# Mutating a nanobody against TolB

Target, the bacterial protein TolB: MIDTSPRWNPKTGKQLAFISDRTGSPQVYIMDDDGTNVQRVLNEGGQADSPAWSPDGQFIAYTWRPAGASSSDVYIMDIATKQILQLTRGNGSNEAPAWAPDSRHITFQSNRTGRWEVWIMNIDGSSEIQVSKGGGRSPSWSK

Starting nanobody, numbered sequentially along the chain: DVQLQASGGGSVQAGGSLRLSCVASQNIDNMIVLGWYRQVPGSQRERVALILDDSIIYAGSVEGRFTISRDNAKNSIYLQMNNLKPEDSAVYYCRAVDDNDYWGQGTQVTVSS

Predicted starting complex, target first:
């Protein structure tokens, strides 16, 4: 089951990211707290999930699996411009982004080594580095 | 085009209860947002309670006192408001969202001390 728990923009506290599958597959939405806007982050088919706000509130990262695909990649959207950047491109499935406190690095899970490990990359998708060994889960994992 | 009709407002003394209803003109099964907002004249509209797929969120000021629910068979959304306070006085608006954004006309709640 996909975790659909809503998540607030940590900088402003005035925007909410959430997941809904009411249109047939999970999709990520952003809504202003005062009810003035609801926006679907990605207007394409497939499945989008795992939204994560950058600490500075400027970006939202998410996982997307295109319709018919067997694997996912990590994306970010710039909140001000609505521009979307794909950060990972294959090499297994790449999922569950989380932000470093500096809002300039992103951790994610990848099974590219044949097992799920935690990786880190720059905000532009460069410099992917494996940071776990022996299996890893959430980039913000404890214990 | 979906029409939302809100009802159930009225005047009540502090500590009392009211139940708001919102009836949609069409099926609400596939709405991505269902909820209630409120507004006092001269203030910004504020979120009261929302149903977001399988999650429910409440404004902190109403948590534990208000309960939102839905009845898909009746195309209806409800807000049970218990232990009402004068600060809860406002016009309450229901909302439903699919590809479009629908708002009810509002129902006045007035809580006297």
């Amino acid at each position: 089951m996909i975790d659909t728990s809503p998540r607030w923009n940590p900088k402003t506290g005035k925007q909410l990211a959430f997941i809904s599958d009411r249109t047939g597959s999970p999709q990520v939405y952003i809504m202003d707290d005062d009810g003035t806007n609801v926006q679907r982050v990605l207007n394409e088919g497939g499945q989008a999930d795992s939204p994560a706000w950058s600490p500075d509130g400027q970006f939202i990262a998410y996982t997307w699996r295109p319709a018919g695909a067997s694997s996912s990649d990590v994306y970010i959207m710039d909140i001000a411009t609505k521009q979307i950047l794909q950060l990972t491109r294959g090499n297994g499935s790449n999922e569950a982004p989380a932000w470093a406190p500096d809002s300039r690095h992103i951790t994610f899970q990848s099974n590219r080594t044949g097992r799920w490990e935690v990786w880190i990359m720059n905000i532009d998708g460069s410099s992917e580095i494996q940071v776990s060994k022996g299996g890893g889960r959430s980039p913000s994992w404890s214990k | 085009d979906v029409q939302l009709q809100a009802s159930g407002g009225g005047s009540v003394q502090a500590g009392g209860s009211l139940r708001l209803s919102c009836v949609a003109s069409q099926n609400i099964d596939n709405m991505i947002v269902l909820g209630w907002y409120r507004q006092v004249p001269g203030s910004q509209r504020e979120r009261v309670a929302l149903i977001l797929d399988d999650s429910i969120i409440y404004a902190g000021s109403v948590e534990g006192r208000f309960t939102i629910s839905r009845d898909n068979a009746k195309n209806s959304i409800y807000l049970q408001m218990n232990n009402l306070k004068p600060e809860d006085s406002a016009v309450y608006y229901c909302r439903a969202v699919d590809d479009n954004d629908y708002w009810g006309q509002g129902t006045q709640v007035t809580v006297s001390s």

Nothing was tested at the bench, so every structure and every effect on binding described here is a computed prediction.

## CDR3 and the hydrophobic patch

Round 1 made R95L in CDR3, where the nanobody's Arg95 had rested against TolB Gly35 and hydrogen-bonded to its backbone. The calculation strongly favored the mutation, and this design became the reference, the best so far and the parent of subsequent variants. Leu95 only grazed that glycine, but binder Tyr37 gained a hydrogen bond to the backbone of TolB Asp33. Binder Val33 reached TolB Val38, and binder Ile32 traded TolB Ser20 for Phe18. Removing a long, charged side chain may have let the surrounding surface settle more closely.

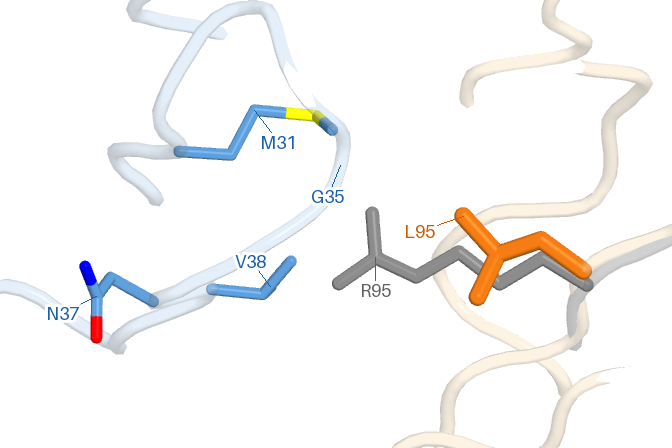
R95L near TolB Met31, Gly35, Asn37 and Val38, with the old side chain gray, the new one orange and target residues blue. In every panel, a dashed line is a polar contact in that particular model; a bond that most other predictions lack is treated as absent in the text.

Round 2 tried L52V/L95I. In CDR2, Leu52 had lain against TolB Pro6, Leu16 and Phe18, while Leu95 skimmed TolB Gly35. The pair ranked far lower than the reference. Ile95 met the glycine more fully, but Val52 fell short of TolB Leu16, binder Leu50 lost TolB Met31, and binder Val33 lost TolB Val38. Thinner hydrophobic packing was a plausible cause, though neither mutation was tested alone.

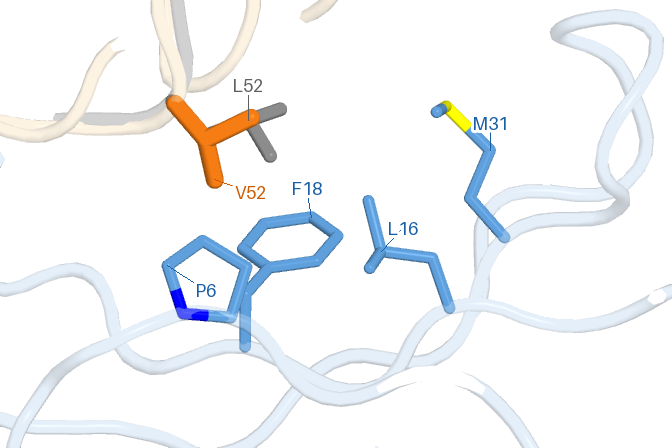
L52V beside TolB Pro6, Leu16, Phe18 and Met31.

Round 3 introduced M31I/L52F. The binder's Met31, in CDR1, had brushed TolB Arg22, and its Leu52 had covered TolB Pro6, Leu16 and Phe18. This variant was predicted to bind much more weakly. It could not be placed reliably on the target, so its contacts were unknown. An aromatic ring may have crowded the patch, or the β-branched isoleucine may have distorted CDR1.

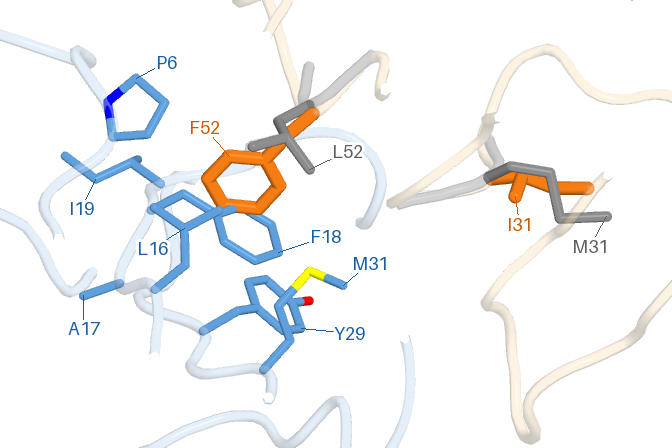
M31I/L52F laid onto the reference pose, near TolB Pro6, Leu16, Phe18 and Tyr29.

In round 4, V33Y/L50W replaced two binder residues that both touched TolB Met31, with Val33 also contacting TolB Phe18 and Val38. The calculation strongly disfavored the pair. No trustworthy complex emerged, perhaps because two large aromatics could not fit where smaller aliphatic side chains already met the target's strands.

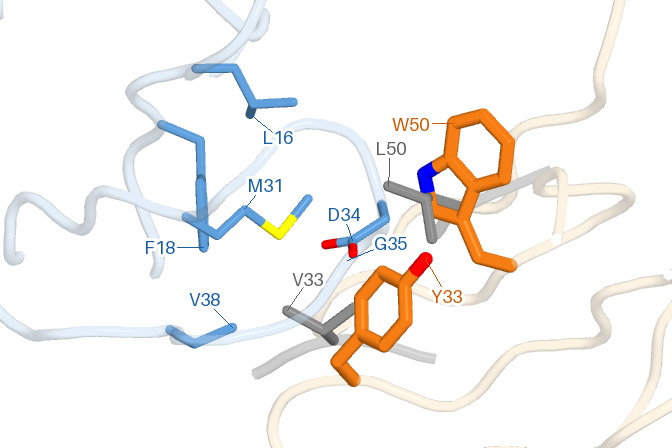
V33Y/L50W with TolB Leu16, Phe18, Met31 and Val38.

Round 5 combined L95I/D101Y in CDR3. Both original residues had lightly touched TolB Gly35, and Asp101 also brushed TolB Thr36. The design ranked lower. Ile95 stayed marginal, whereas Tyr101 lay along TolB Thr36, Asn37 and Val38 and hydrogen-bonded to the backbone of the latter two. However, binder Val33 lost TolB Val38, and the backbone of binder Asp29 lost its hydrogen bond to TolB Arg22. The tyrosine's added contacts apparently did not offset the costs of the pair.

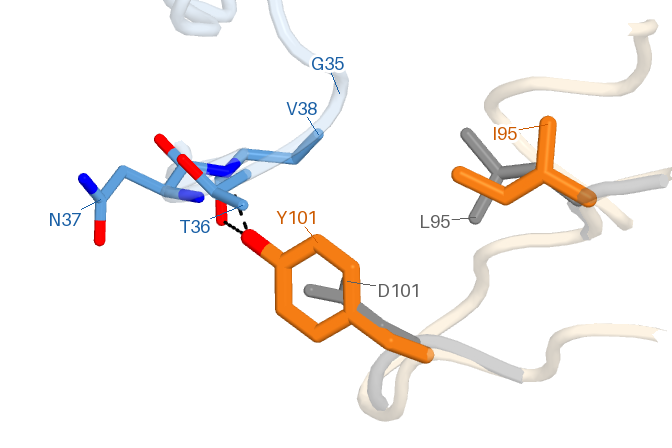
L95I/D101Y alongside TolB Gly35, Thr36, Asn37 and Val38.

## Around TolB Arg22 and Val38

Round 6 tested D53N/L95I. Binder Asp53 had formed a salt bridge and a backbone hydrogen bond with TolB Arg22, touched TolB Ser20, and bonded to the backbone of TolB Asp21 despite their like charges. Leu95 had grazed TolB Gly35. The variant was predicted to bind worse. Ile95 still grazed the glycine, and Asn53 kept the serine and aspartate contacts but neither link to the arginine. Binder Val33 also slipped off TolB Met31 and Val38. The salt bridge may have been worth more than relief from repulsion, although L95I could have contributed.

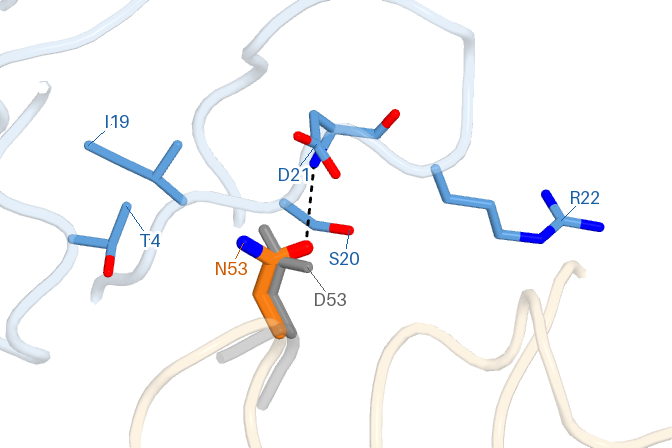
D53N next to TolB Ser20, Asp21 and Arg22.

Round 7 made the single CDR3 mutation V97F, at a valine that had sat against TolB Val38. It ranked far below the reference. The prediction gave no dependable binding geometry, suggesting that there was too little room for a phenyl ring.

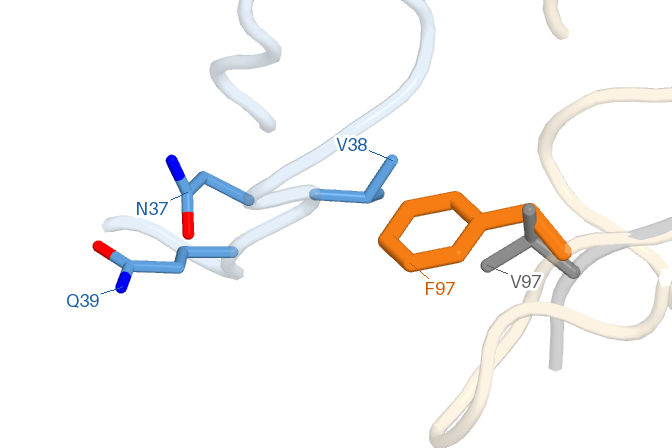
V97F superimposed on the reference pose, with TolB Asn37, Val38 and Gln39.

Round 8 brought D53S/L95V, replacing the aspartate that engaged TolB Ser20, Asp21 and Arg22 and the leucine beside TolB Gly35. Much weaker binding was predicted. Ser53 retained only TolB Ser20, Val95 made no consistent contact, and binder Val33 again lost TolB Met31 and Val38. Lost charge and shorter reach probably weakened separate parts of the interface.

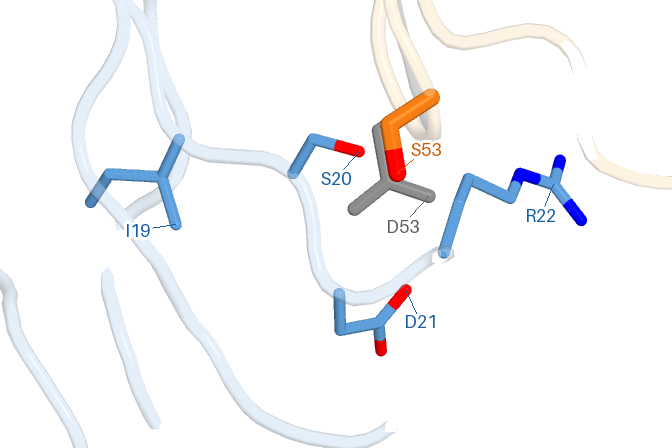
D53S with TolB Ile19, Ser20, Asp21 and Arg22.

## The CDR1 and CDR2 edges

Round 9 tried N30D in CDR1, where Asn30 had been in faint contact with TolB Arg22. The ranking was essentially unchanged, and the reference was kept. Asp30 remained at the fringe and formed no salt bridge, which may explain why the complementary charge added little. Binder Ile32 shifted from TolB Phe18 to Arg22, and binder Asp29 lost its backbone bond to that arginine.

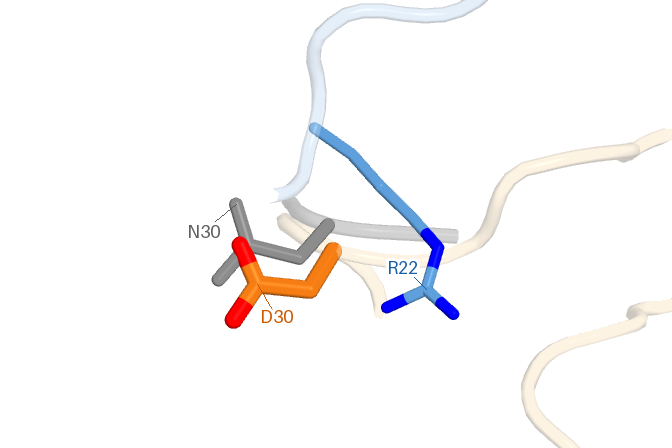
N30D and TolB Arg22.

Round 10 made I57V in CDR2, at an isoleucine that had skimmed TolB Pro6, Trp8 and Leu16. It ranked about level with the reference and was not adopted. Val57 settled against the proline, while the bond from binder Asp29 to TolB Arg22 disappeared. The extra carbon of isoleucine seemed to matter little in this setting.

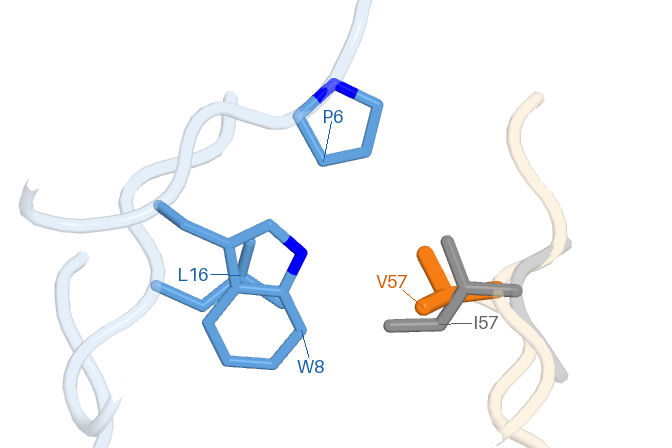
I57V near TolB Pro6, Trp8 and Leu16.

In round 11, N30Y/L50V changed the asparagine bordering TolB Arg22 and the leucine resting on TolB Met31. The pair was heavily disfavored by the calculation. With no reliable complex to inspect, the cause stayed open: valine may have left a gap over the methionine, or tyrosine may have disturbed CDR1.

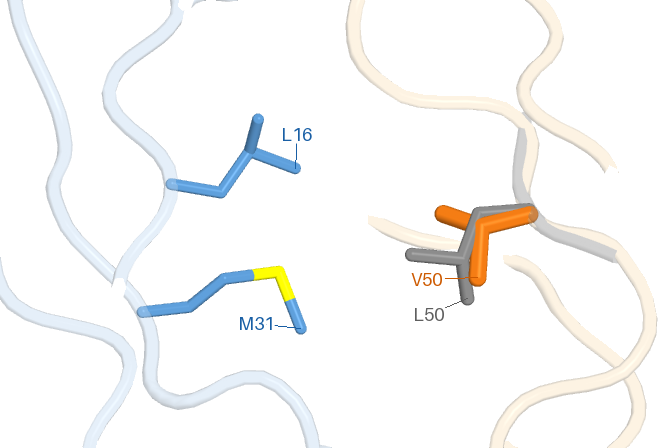
L50V overlaid on the reference pose, beside TolB Leu16 and Met31.

Round 12 tested M31Q alone. The binder's methionine had made only glancing contact with TolB Arg22. The mutant was predicted to bind far worse, and its position on TolB was uncertain. So slight a contact did not explain the drop; the methionine may instead have supported the shape of CDR1.

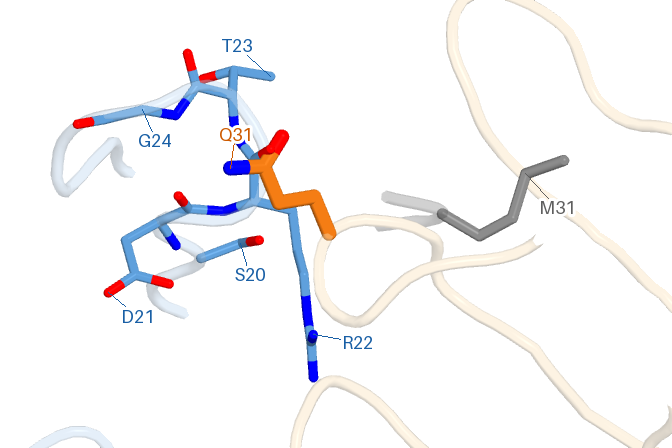
M31Q laid onto the reference pose, near TolB Ser20 through Gly24.

## Facing TolB Met31, Val38 and the N-terminal segment

Round 13 paired L50Y/V97F, at binder residues that had contacted TolB Met31 and Val38, respectively. The design ranked far lower and yielded no credible bound arrangement. V97F had done the same alone, so the result said little about tyrosine at position 50.

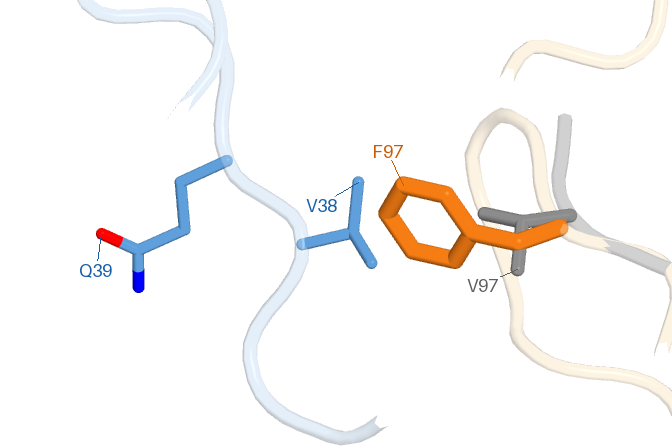
V97F placed on the reference pose, with TolB Val38 and Gln39.

Round 14 introduced S55G/V97A. Binder Ser55 had leaned on TolB Pro6, and binder Val97 on TolB Val38. The variant was predicted to bind more tightly and became the reference. Gly55 just reached TolB Arg7, and Ala97 only brushed TolB Val38. Elsewhere, the backbone of binder Met31 bonded to TolB Arg22, and binder Asp53 gained packing against that arginine and a hydrogen bond to TolB Ser20. Binder Leu52 gave up TolB Pro6 and Leu16. Smaller residues, including a flexible glycine, may have let the loops reseat, but neither mutation could be credited separately.

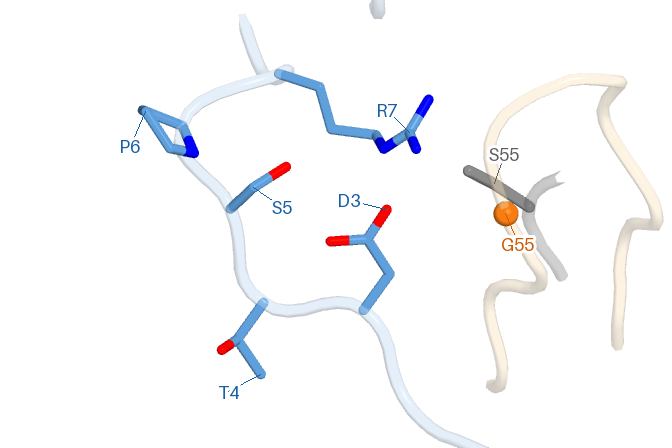
S55G alongside TolB Asp3 through Arg7.

Round 15 tried D54S/L95R. In the new reference, binder Asp54 held TolB Arg7 through a salt bridge and a backbone hydrogen bond, lay against TolB Phe18 and Ile19, and bonded to the latter's backbone. Leu95 now rested on TolB Gly35. The calculation strongly disfavored the variant and could not settle on a complex. Restoring arginine probably undid the benefit seen in round 1, and removing the aspartate may have added to the cost.

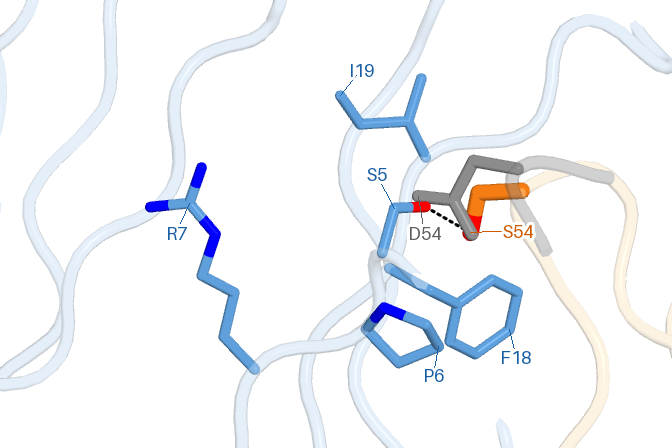
D54S among TolB Pro6, Arg7, Phe18 and Ile19.

## Around TolB Trp8, Ile19 and Arg22

Round 16 combined N30D/I57V. Binder Asn30 still grazed TolB Arg22, while binder Ile57 now lay against TolB Arg7 and Trp8. The pair ranked higher and was carried forward as the reference. Asp30 remained peripheral, and Val57 kept only the tryptophan. Binder Asp53 was no longer close to the like charge of TolB Asp21, though it lost its packing against TolB Arg22, and binder Asp54 lost its backbone bond to TolB Arg7. Reduced repulsion may have helped, but the contacts gave no clear explanation. Each mutation had been neutral earlier, so either their pairing or the S55G/V97A background could have mattered.

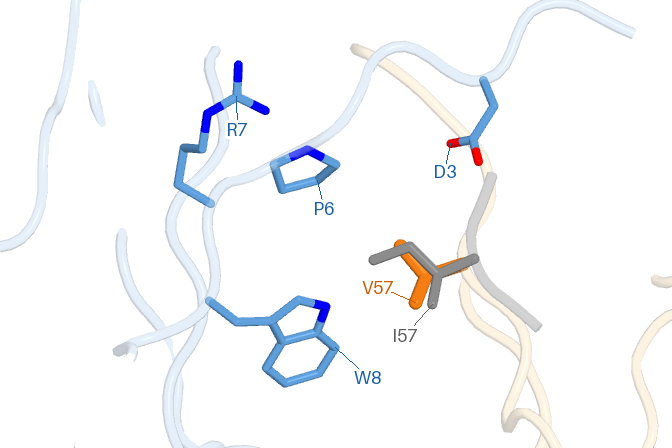
I57V with TolB Asp3, Pro6, Arg7 and Trp8.

Round 17 made D54Q/V57L. Binder Asp54 had contacted TolB Phe18 and Ile19, bonding to the latter's backbone, and Val57 had touched TolB Trp8. The variant was predicted to bind much more weakly. Gln54 kept the isoleucine contacts and reached TolB Thr4 and Pro6, while Leu57 moved to TolB Pro6 and Leu16. Binder Ile32 gained TolB Ser20 and Val38, but both it and residue 54 left TolB Phe18. The longer side chains may have pushed the binder into a poorer fit with the two aromatic residues.

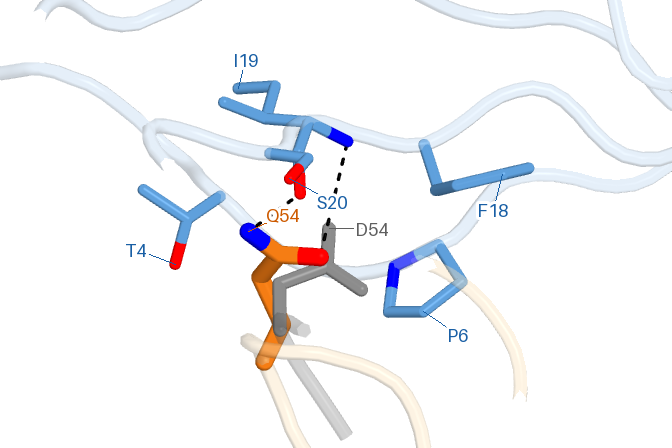
D54Q near TolB Thr4, Pro6, Phe18 and Ile19.

Round 18 tested D29L in CDR1, where Asp29 had hydrogen-bonded through its backbone to TolB Arg22. The calculation showed no real preference, and the reference stood. Leu29 made the same bond, as might be expected of an interaction that did not involve the side chain.

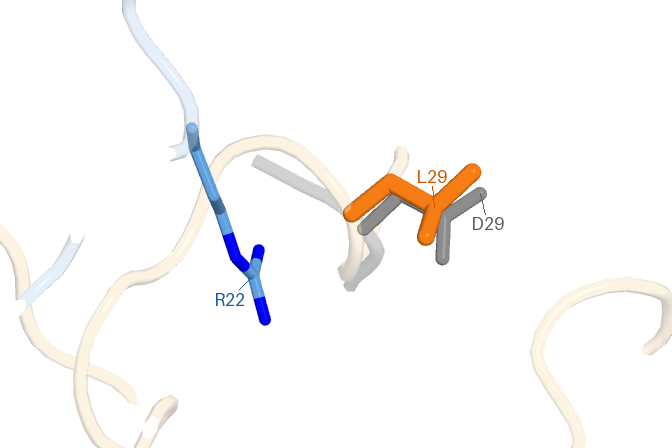
D29L beside TolB Arg22.

## The whole interface

The best design was the reference from round 16, carrying N30D/S55G/I57V/R95L/V97A. It ranked far higher than the starting nanobody, and its interface was predicted with confidence.

Final sequence: DVQLQASGGGSVQAGGSLRLSCVASQNIDDMIVLGWYRQVPGSQRERVALILDDGIVYAGSVEGRFTISRDNAKNSIYLQMNNLKPEDSAVYYCLAADDNDYWGQGTQVTVSS

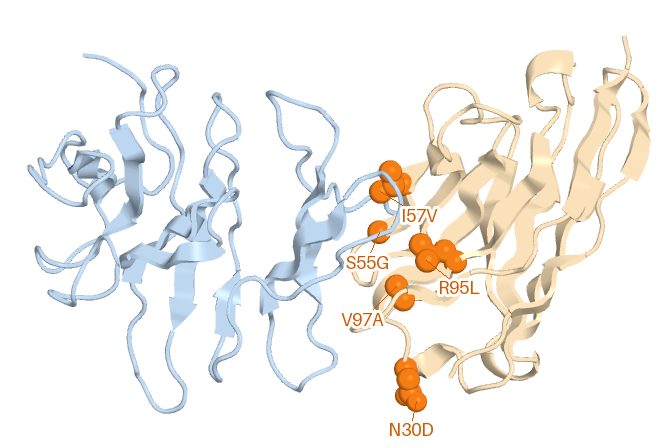
The final complex, with TolB pale blue, the nanobody pale orange and side chains that differ from the start as orange spheres.

The predictions favored moderately sized aliphatic residues over TolB's strands: binder Ile32, Val33, Leu50 and Leu52 together covered TolB Phe18, Tyr29, Met31 and Val38. Beside them, binder Asp53 paired with TolB Arg22 and Ser20, while binder Asp54 met TolB Phe18 and the Ile19 backbone. The framework also contributed, although these residues were never varied: Tyr37 and Trp103 lay on the target's Asp33 to Gly35 loop, and Arg47 engaged TolB Trp8 and Asp33.

The clearest computed preference was for leucine over arginine at binder position 95; no variant with isoleucine or valine there matched its reference. Small residues were favored at 55 and 97 as a pair, as was Val57 with Asp30, while position 29 tolerated either aspartate or leucine. Single mutations argued against phenylalanine at 97 and glutamine in place of binder Met31. Paired mutations argued, less directly, against aromatics at 33, 50 and 52, shortening Leu50 or Leu52, and replacing Asp53 or Asp54. Overall, the predictions favored a compact hydrophobic face flanked by those two aspartates, with little added bulk.